Designing a minibinder against a Paenibacillus DUF3889 domain-containing protein

The starting design is an 84-residue helical minibinder that sits with its first two helices against the target, a DUF3889 domain-containing protein from Paenibacillus.

Target sequence: MRKFYMTALLAIVFTLNSPVGSAAPDYAKWGVIAVKAAQQKYNAEIIDYKHVGRTQIKPTLAEEKFKLWIRSKTGREFGVFVMVRFDPSDDQLQTILFSETDQWR

Starting design: DMEEVRAIARMLKRSVRRRTSEEAQKQAIGLIAALTSGAGRLSPEAIREYDRALRFAIANSSLPNVRALARKVLRLLRAKAASQ

On binder helix 1, E4 rests against target K36, and M11 lies along the target strand from I46 to Y49. On helix 2, L31 meets target G31, V32 and Y49. Binder S37, on helix 2, and L76, on helix 4, both touch target V20.

All structures and effects on binding described here come from computation, not experiment. Each round makes one or more replacements in the working design, the best binder up to that point.

1. Q: How does L31W affect this binder compared with the starting design? A: It probably underperforms by a wide margin. Binder L31 fits against G31 and V32 of the target helix and Y49 of the target strand, whereas the tryptophan variant cannot be placed reliably. The indole ring may be too large for the space beside the glycine. L31 stays.

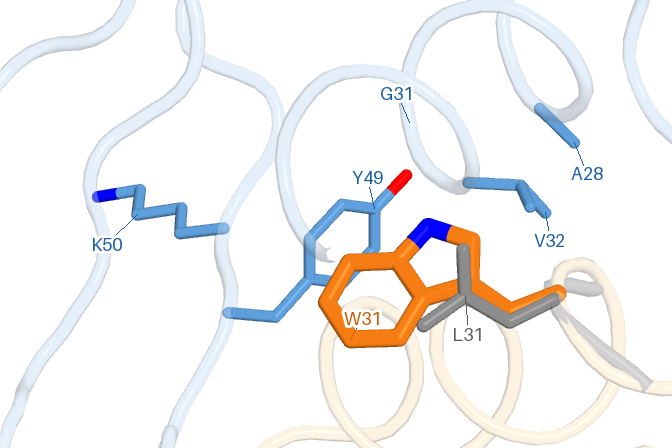
L31W laid onto the earlier pose near target G31, V32 and Y49, with the old side chain gray, the new one orange and target residues blue. Here and below, any dashes link polar atoms that lie close in one sampled model; some don't hold up in repeat predictions, and the text doesn't count them.

2. Q: Following S37V/L76V, how does the binder compare with the working design? A: It is predicted to bind far worse. Both original residues touch target V20, and the variant has no dependable pose. Valine removes a hydroxyl at 37, shortens the reach at 76 and is a modest helix former, but neither replacement can be blamed alone. Both are dropped.

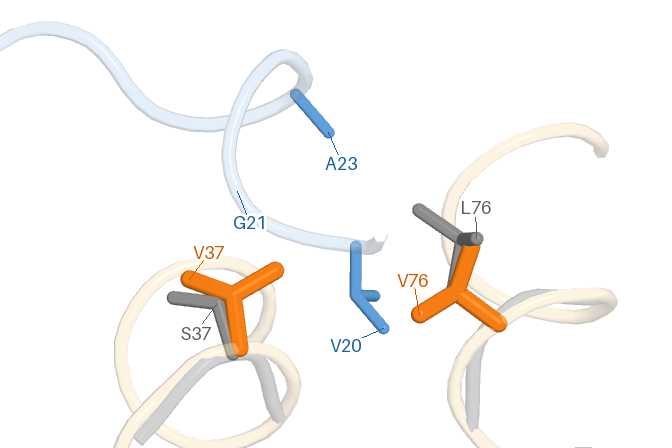
S37V/L76V laid onto the earlier pose near target V20, G21 and A23.

3. Q: Gain, loss or no change from M11F/L76V? A: A large predicted loss. Binder M11 lies along target I46 to Y49 and binder L76 against target V20, but the variant's placement is uncertain. A rigid ring may fit the strand poorly, or L76V, shared with round 2, may be responsible. Neither is kept.

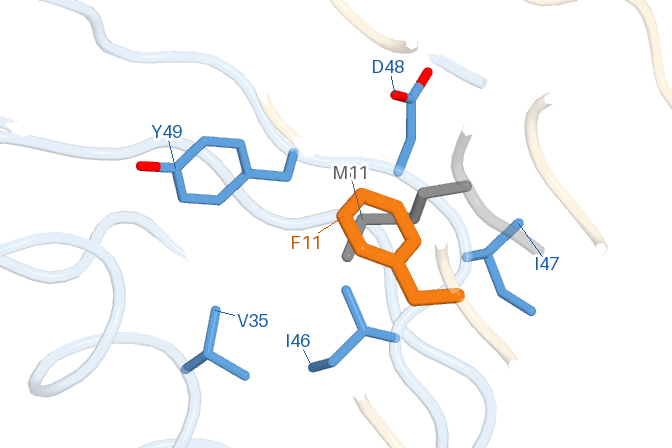
M11F beside target V35 and I46 to Y49.

4. Q: If we make E4L, do we lose affinity? A: No, predicted affinity rises greatly. Glutamate packs only against target K36, while leucine covers V35, K36 and Q39 on the target helix. Despite the lysine's charge, this patch seems to reward nonpolar contact with the valine and the carbon portions of its neighbors. Binder S37 slips away from target V20. E4L enters the working design.

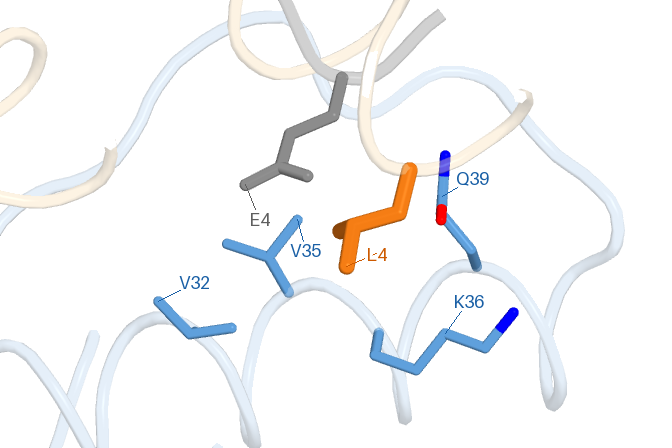
E4L beside target V32, V35, K36 and Q39.

5. Q: Should I expect M11A to leave binding intact, or change it? A: Expect a change, much for the worse. In the working design, methionine reaches target I46, D48 and Y49; with alanine, no trustworthy pose emerges. A lone methyl group is probably too short to cover this stretch of strand. M11A is discarded.

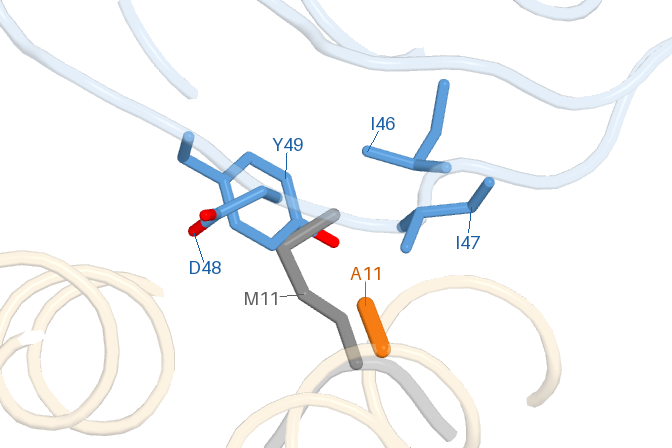
M11A beside target I46, I47, D48 and Y49.

6. Q: How does S37E affect this binder compared with the working design? A: It probably outperforms it. Serine only grazes target F14, whereas glutamate hydrogen-bonds to S22 and to the backbone of A23 and A24 in a target loop. A carboxylate is a good acceptor for hydroxyl and backbone NH groups, which likely outweighs the lost hydrogen bond between binder Q27 and target Y27. S37E is carried forward.

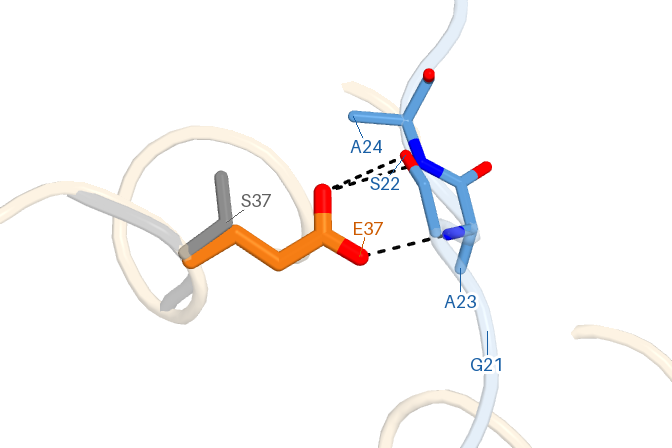
S37E near target S22, A23 and A24, with the old binder laid onto the new pose.

7. Q: Following M11L/T20K, how does the binder compare with the working design? A: It is predicted to bind better. Leucine keeps methionine's contacts with target I46, D48 and Y49 and adds I47. In a binder loop, T20 has no stable partner, while K20 forms a salt bridge with target D48, though it also approaches the like-charged target R105. Packing, charge pairing or both could explain the gain. Both replacements are kept.

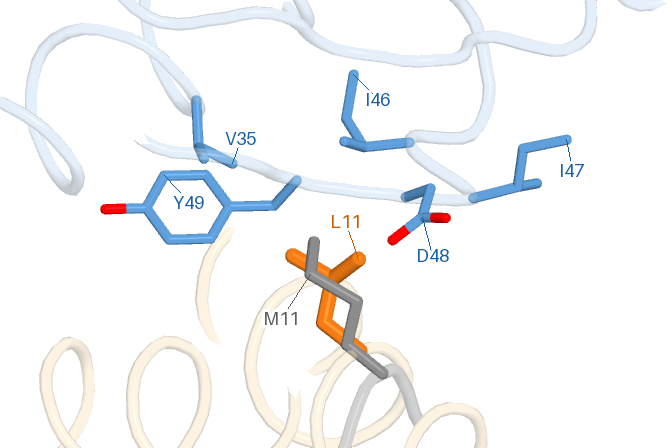
M11L beside target V35 and I46 to Y49.

8. Q: Gain, loss or no change from Q27E/L35H? A: Essentially no predicted change. Like glutamine, binder E27 touches target Y49 and hydrogen-bonds to the H51 backbone, and it adds a hydrogen bond to target Y27 and some packing. Binder H35 rests on target V32 as leucine does. Elsewhere, binder I8 reaches target V32, and binder E37 loses its bond to target A24. These shifts may cancel or simply matter little. The working design stands.

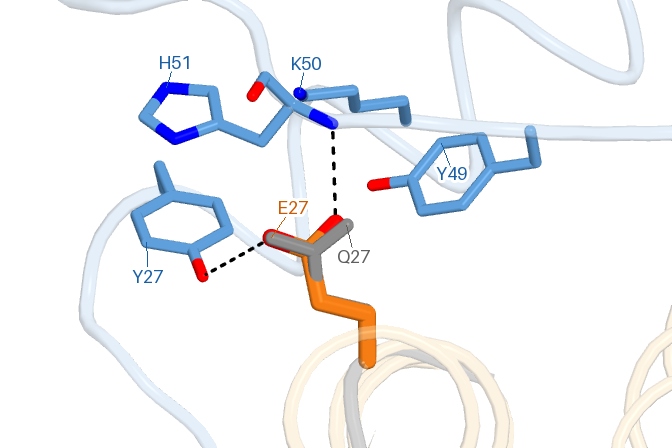
Q27E beside target Y27, Y49 and H51.

9. Q: If we make L11E, do we lose affinity? A: Yes, predicted affinity falls sharply. Leucine covers target I46 to Y49, but the glutamate variant finds no convincing position. Burying a charge against this strand, close to the acidic target D48, is probably costly. L11 stays.

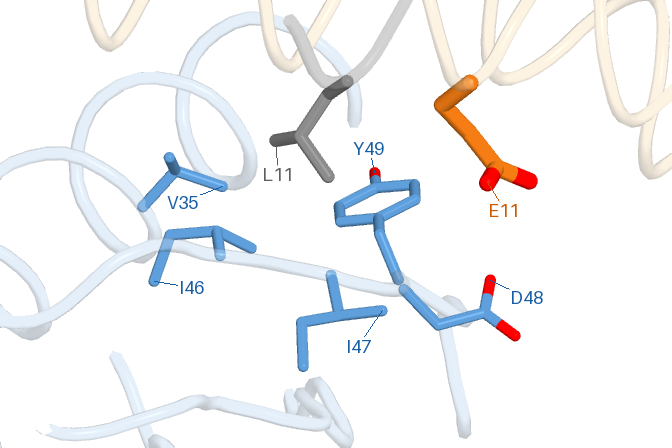
L11E beside target V35 and I46 to Y49.

10. Q: Should I expect Q27N to leave binding intact, or change it? A: Expect it to stay about intact. The shorter amide still touches target Y49 and trades a hydrogen bond to the target H51 backbone for one to target Y27, while binder L11 loses target I47. One polar contact appears able to stand in for the other. Q27N is not adopted.

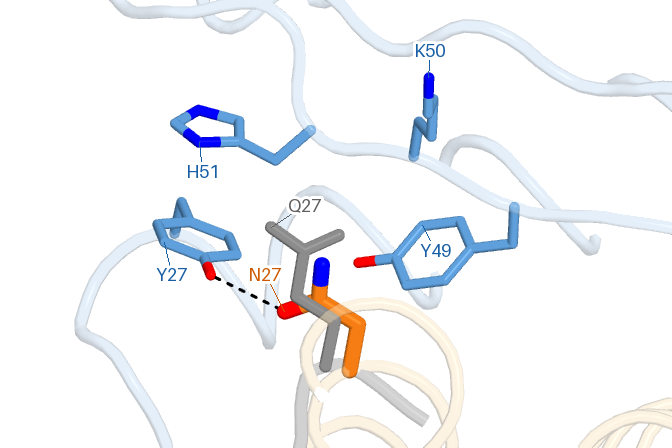
Q27N beside target Y27, Y49 and H51.

11. Q: How does K20V/L35P affect this binder compared with the working design? A: It probably matches it. Valine gives up both the salt bridge to target D48 and the like-charge approach to target R105. Proline only brushes target V32, where leucine packs. Binder R14 gains a hydrogen bond to the target I46 backbone, which may compensate, although the contacts do not explain why helix 2 tolerates proline. The result hints that K20 is dispensable. Neither replacement is kept.

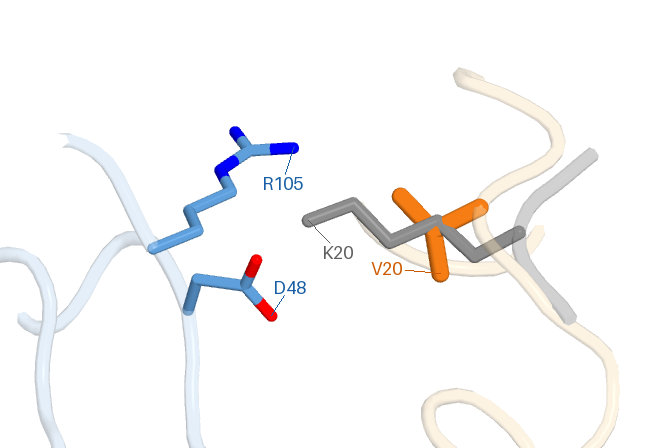
K20V near target D48 and R105.

12. Q: Following L4F/L11G, how does the binder compare with the working design? A: It is predicted to bind far worse. Phenylalanine keeps target V35 and K36 and adds V32, but loses leucine's backbone hydrogen bond to target Q39. Glycine abandons target I46 and I47 and scarcely reaches D48 and Y49. Given round 5, lost strand packing is the likelier cause, though the two replacements are not separated here. Both are dropped.

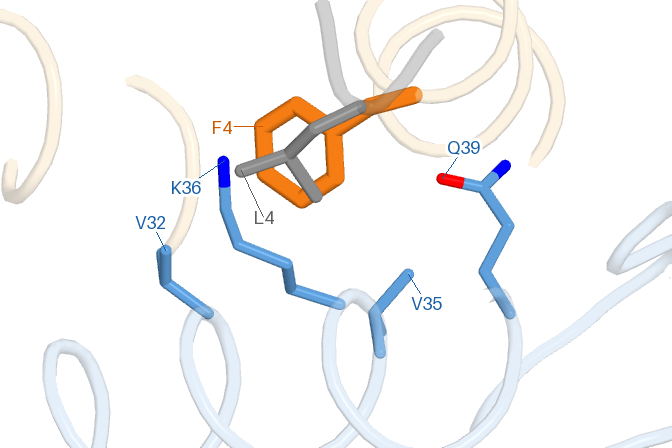
L4F beside target V32, V35, K36 and Q39.

13. Q: Gain, loss or no change from L11A? A: A large loss is predicted. Leucine spans target I46 to Y49, while alanine makes no lasting contact. New packing of binder R10 on target E45 and binder Q27 on target Y27 does not make up for it. As in round 5, position 11 appears to need nonpolar bulk. L11 stays.

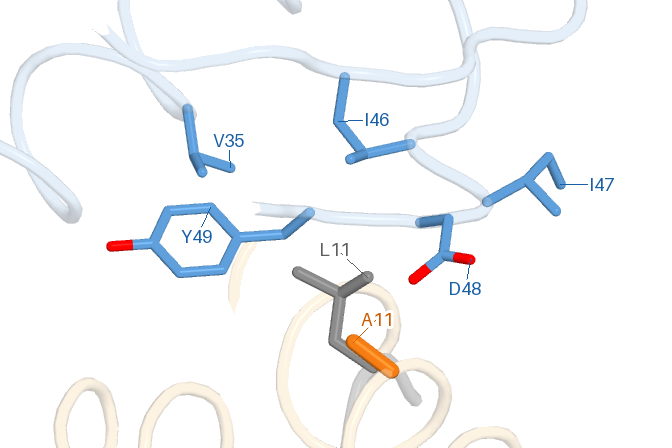
L11A beside target V35 and I46 to Y49.

14. Q: If we make K20R, do we lose affinity? A: No, predicted affinity is about the same. Arginine preserves the salt bridge to target D48, and the like-charge contact with target R105 disappears without evident benefit. Either basic side chain seems to serve. The working design keeps K20.

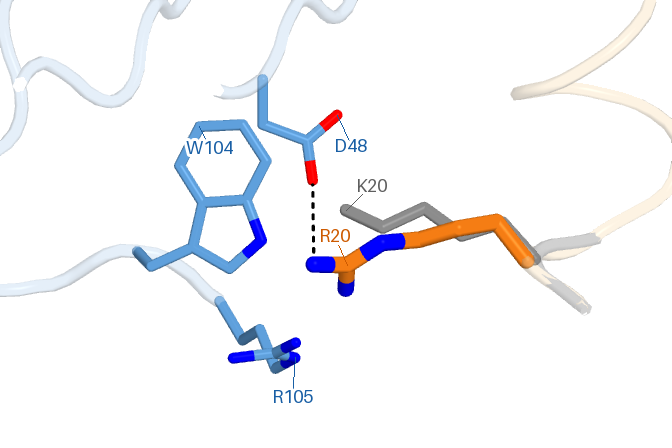
K20R near target D48, W104 and R105.

15. Q: Should I expect E3S to leave binding intact, or change it? A: Expect it to remain roughly intact. The backbone hydrogen bond to target Q39 survives, and serine adds another to the same residue, while binder D1 loses its salt bridge to target K36. A contact made through the backbone plausibly depends little on the side chain. E3 stays.

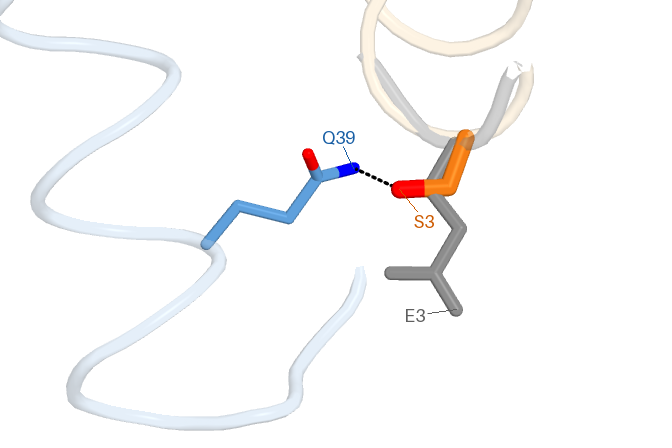
E3S beside target Q39.

16. Q: How does I32V/Y50F affect this binder compared with the working design? A: It probably performs about equally. Binder positions 32, on helix 2, and 50, on helix 3, make no consistent target contact before or after. Trimming a methyl group and a hydroxyl there presumably leaves the binding surface undisturbed. Neither is carried forward.

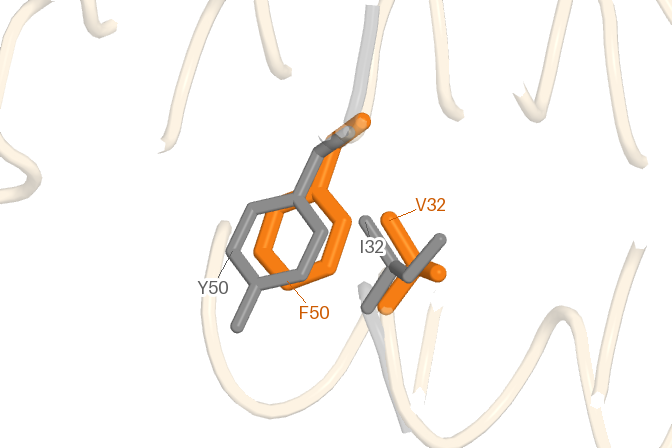
I32V/Y50F, with no target residue close enough to be drawn.

The best design overall is the one from round 7, which carries E4L/M11L/T20K/S37E. It has a confidently modelled interface and is predicted to bind far better than the start.

Final design: DMELVRAIARLLKRSVRRRKSEEAQKQAIGLIAALTEGAGRLSPEAIREYDRALRFAIANSSLPNVRALARKVLRLLRAKAASQ

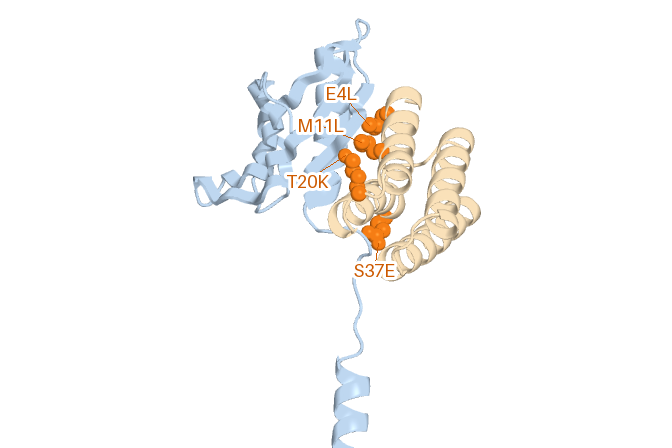
The final complex, with the target pale blue, the binder pale orange and the side chains that differ from the start as orange spheres.

The predictions favor a binder that lays medium-sized nonpolar side chains across the target's helix and neighboring strand. Leucine suits binder position 4, against target V35 and K36; position 11, against target I46 to Y49, where methionine also serves; and position 31, against target G31, V32 and Y49. They also favor glutamate at binder position 37, to accept hydrogen bonds from the target loop at S22 to A24.

Binder positions 3, 20, 27 and 35 tolerate the alternatives tried, and an extra hydrogen bond at 3 or 27 brings no clear predicted gain. Avoid a tiny or acidic side chain at binder position 11 and tryptophan at 31. Treat M11F, S37V and L76V with caution, since they appear only in paired replacements that are predicted to bind far worse.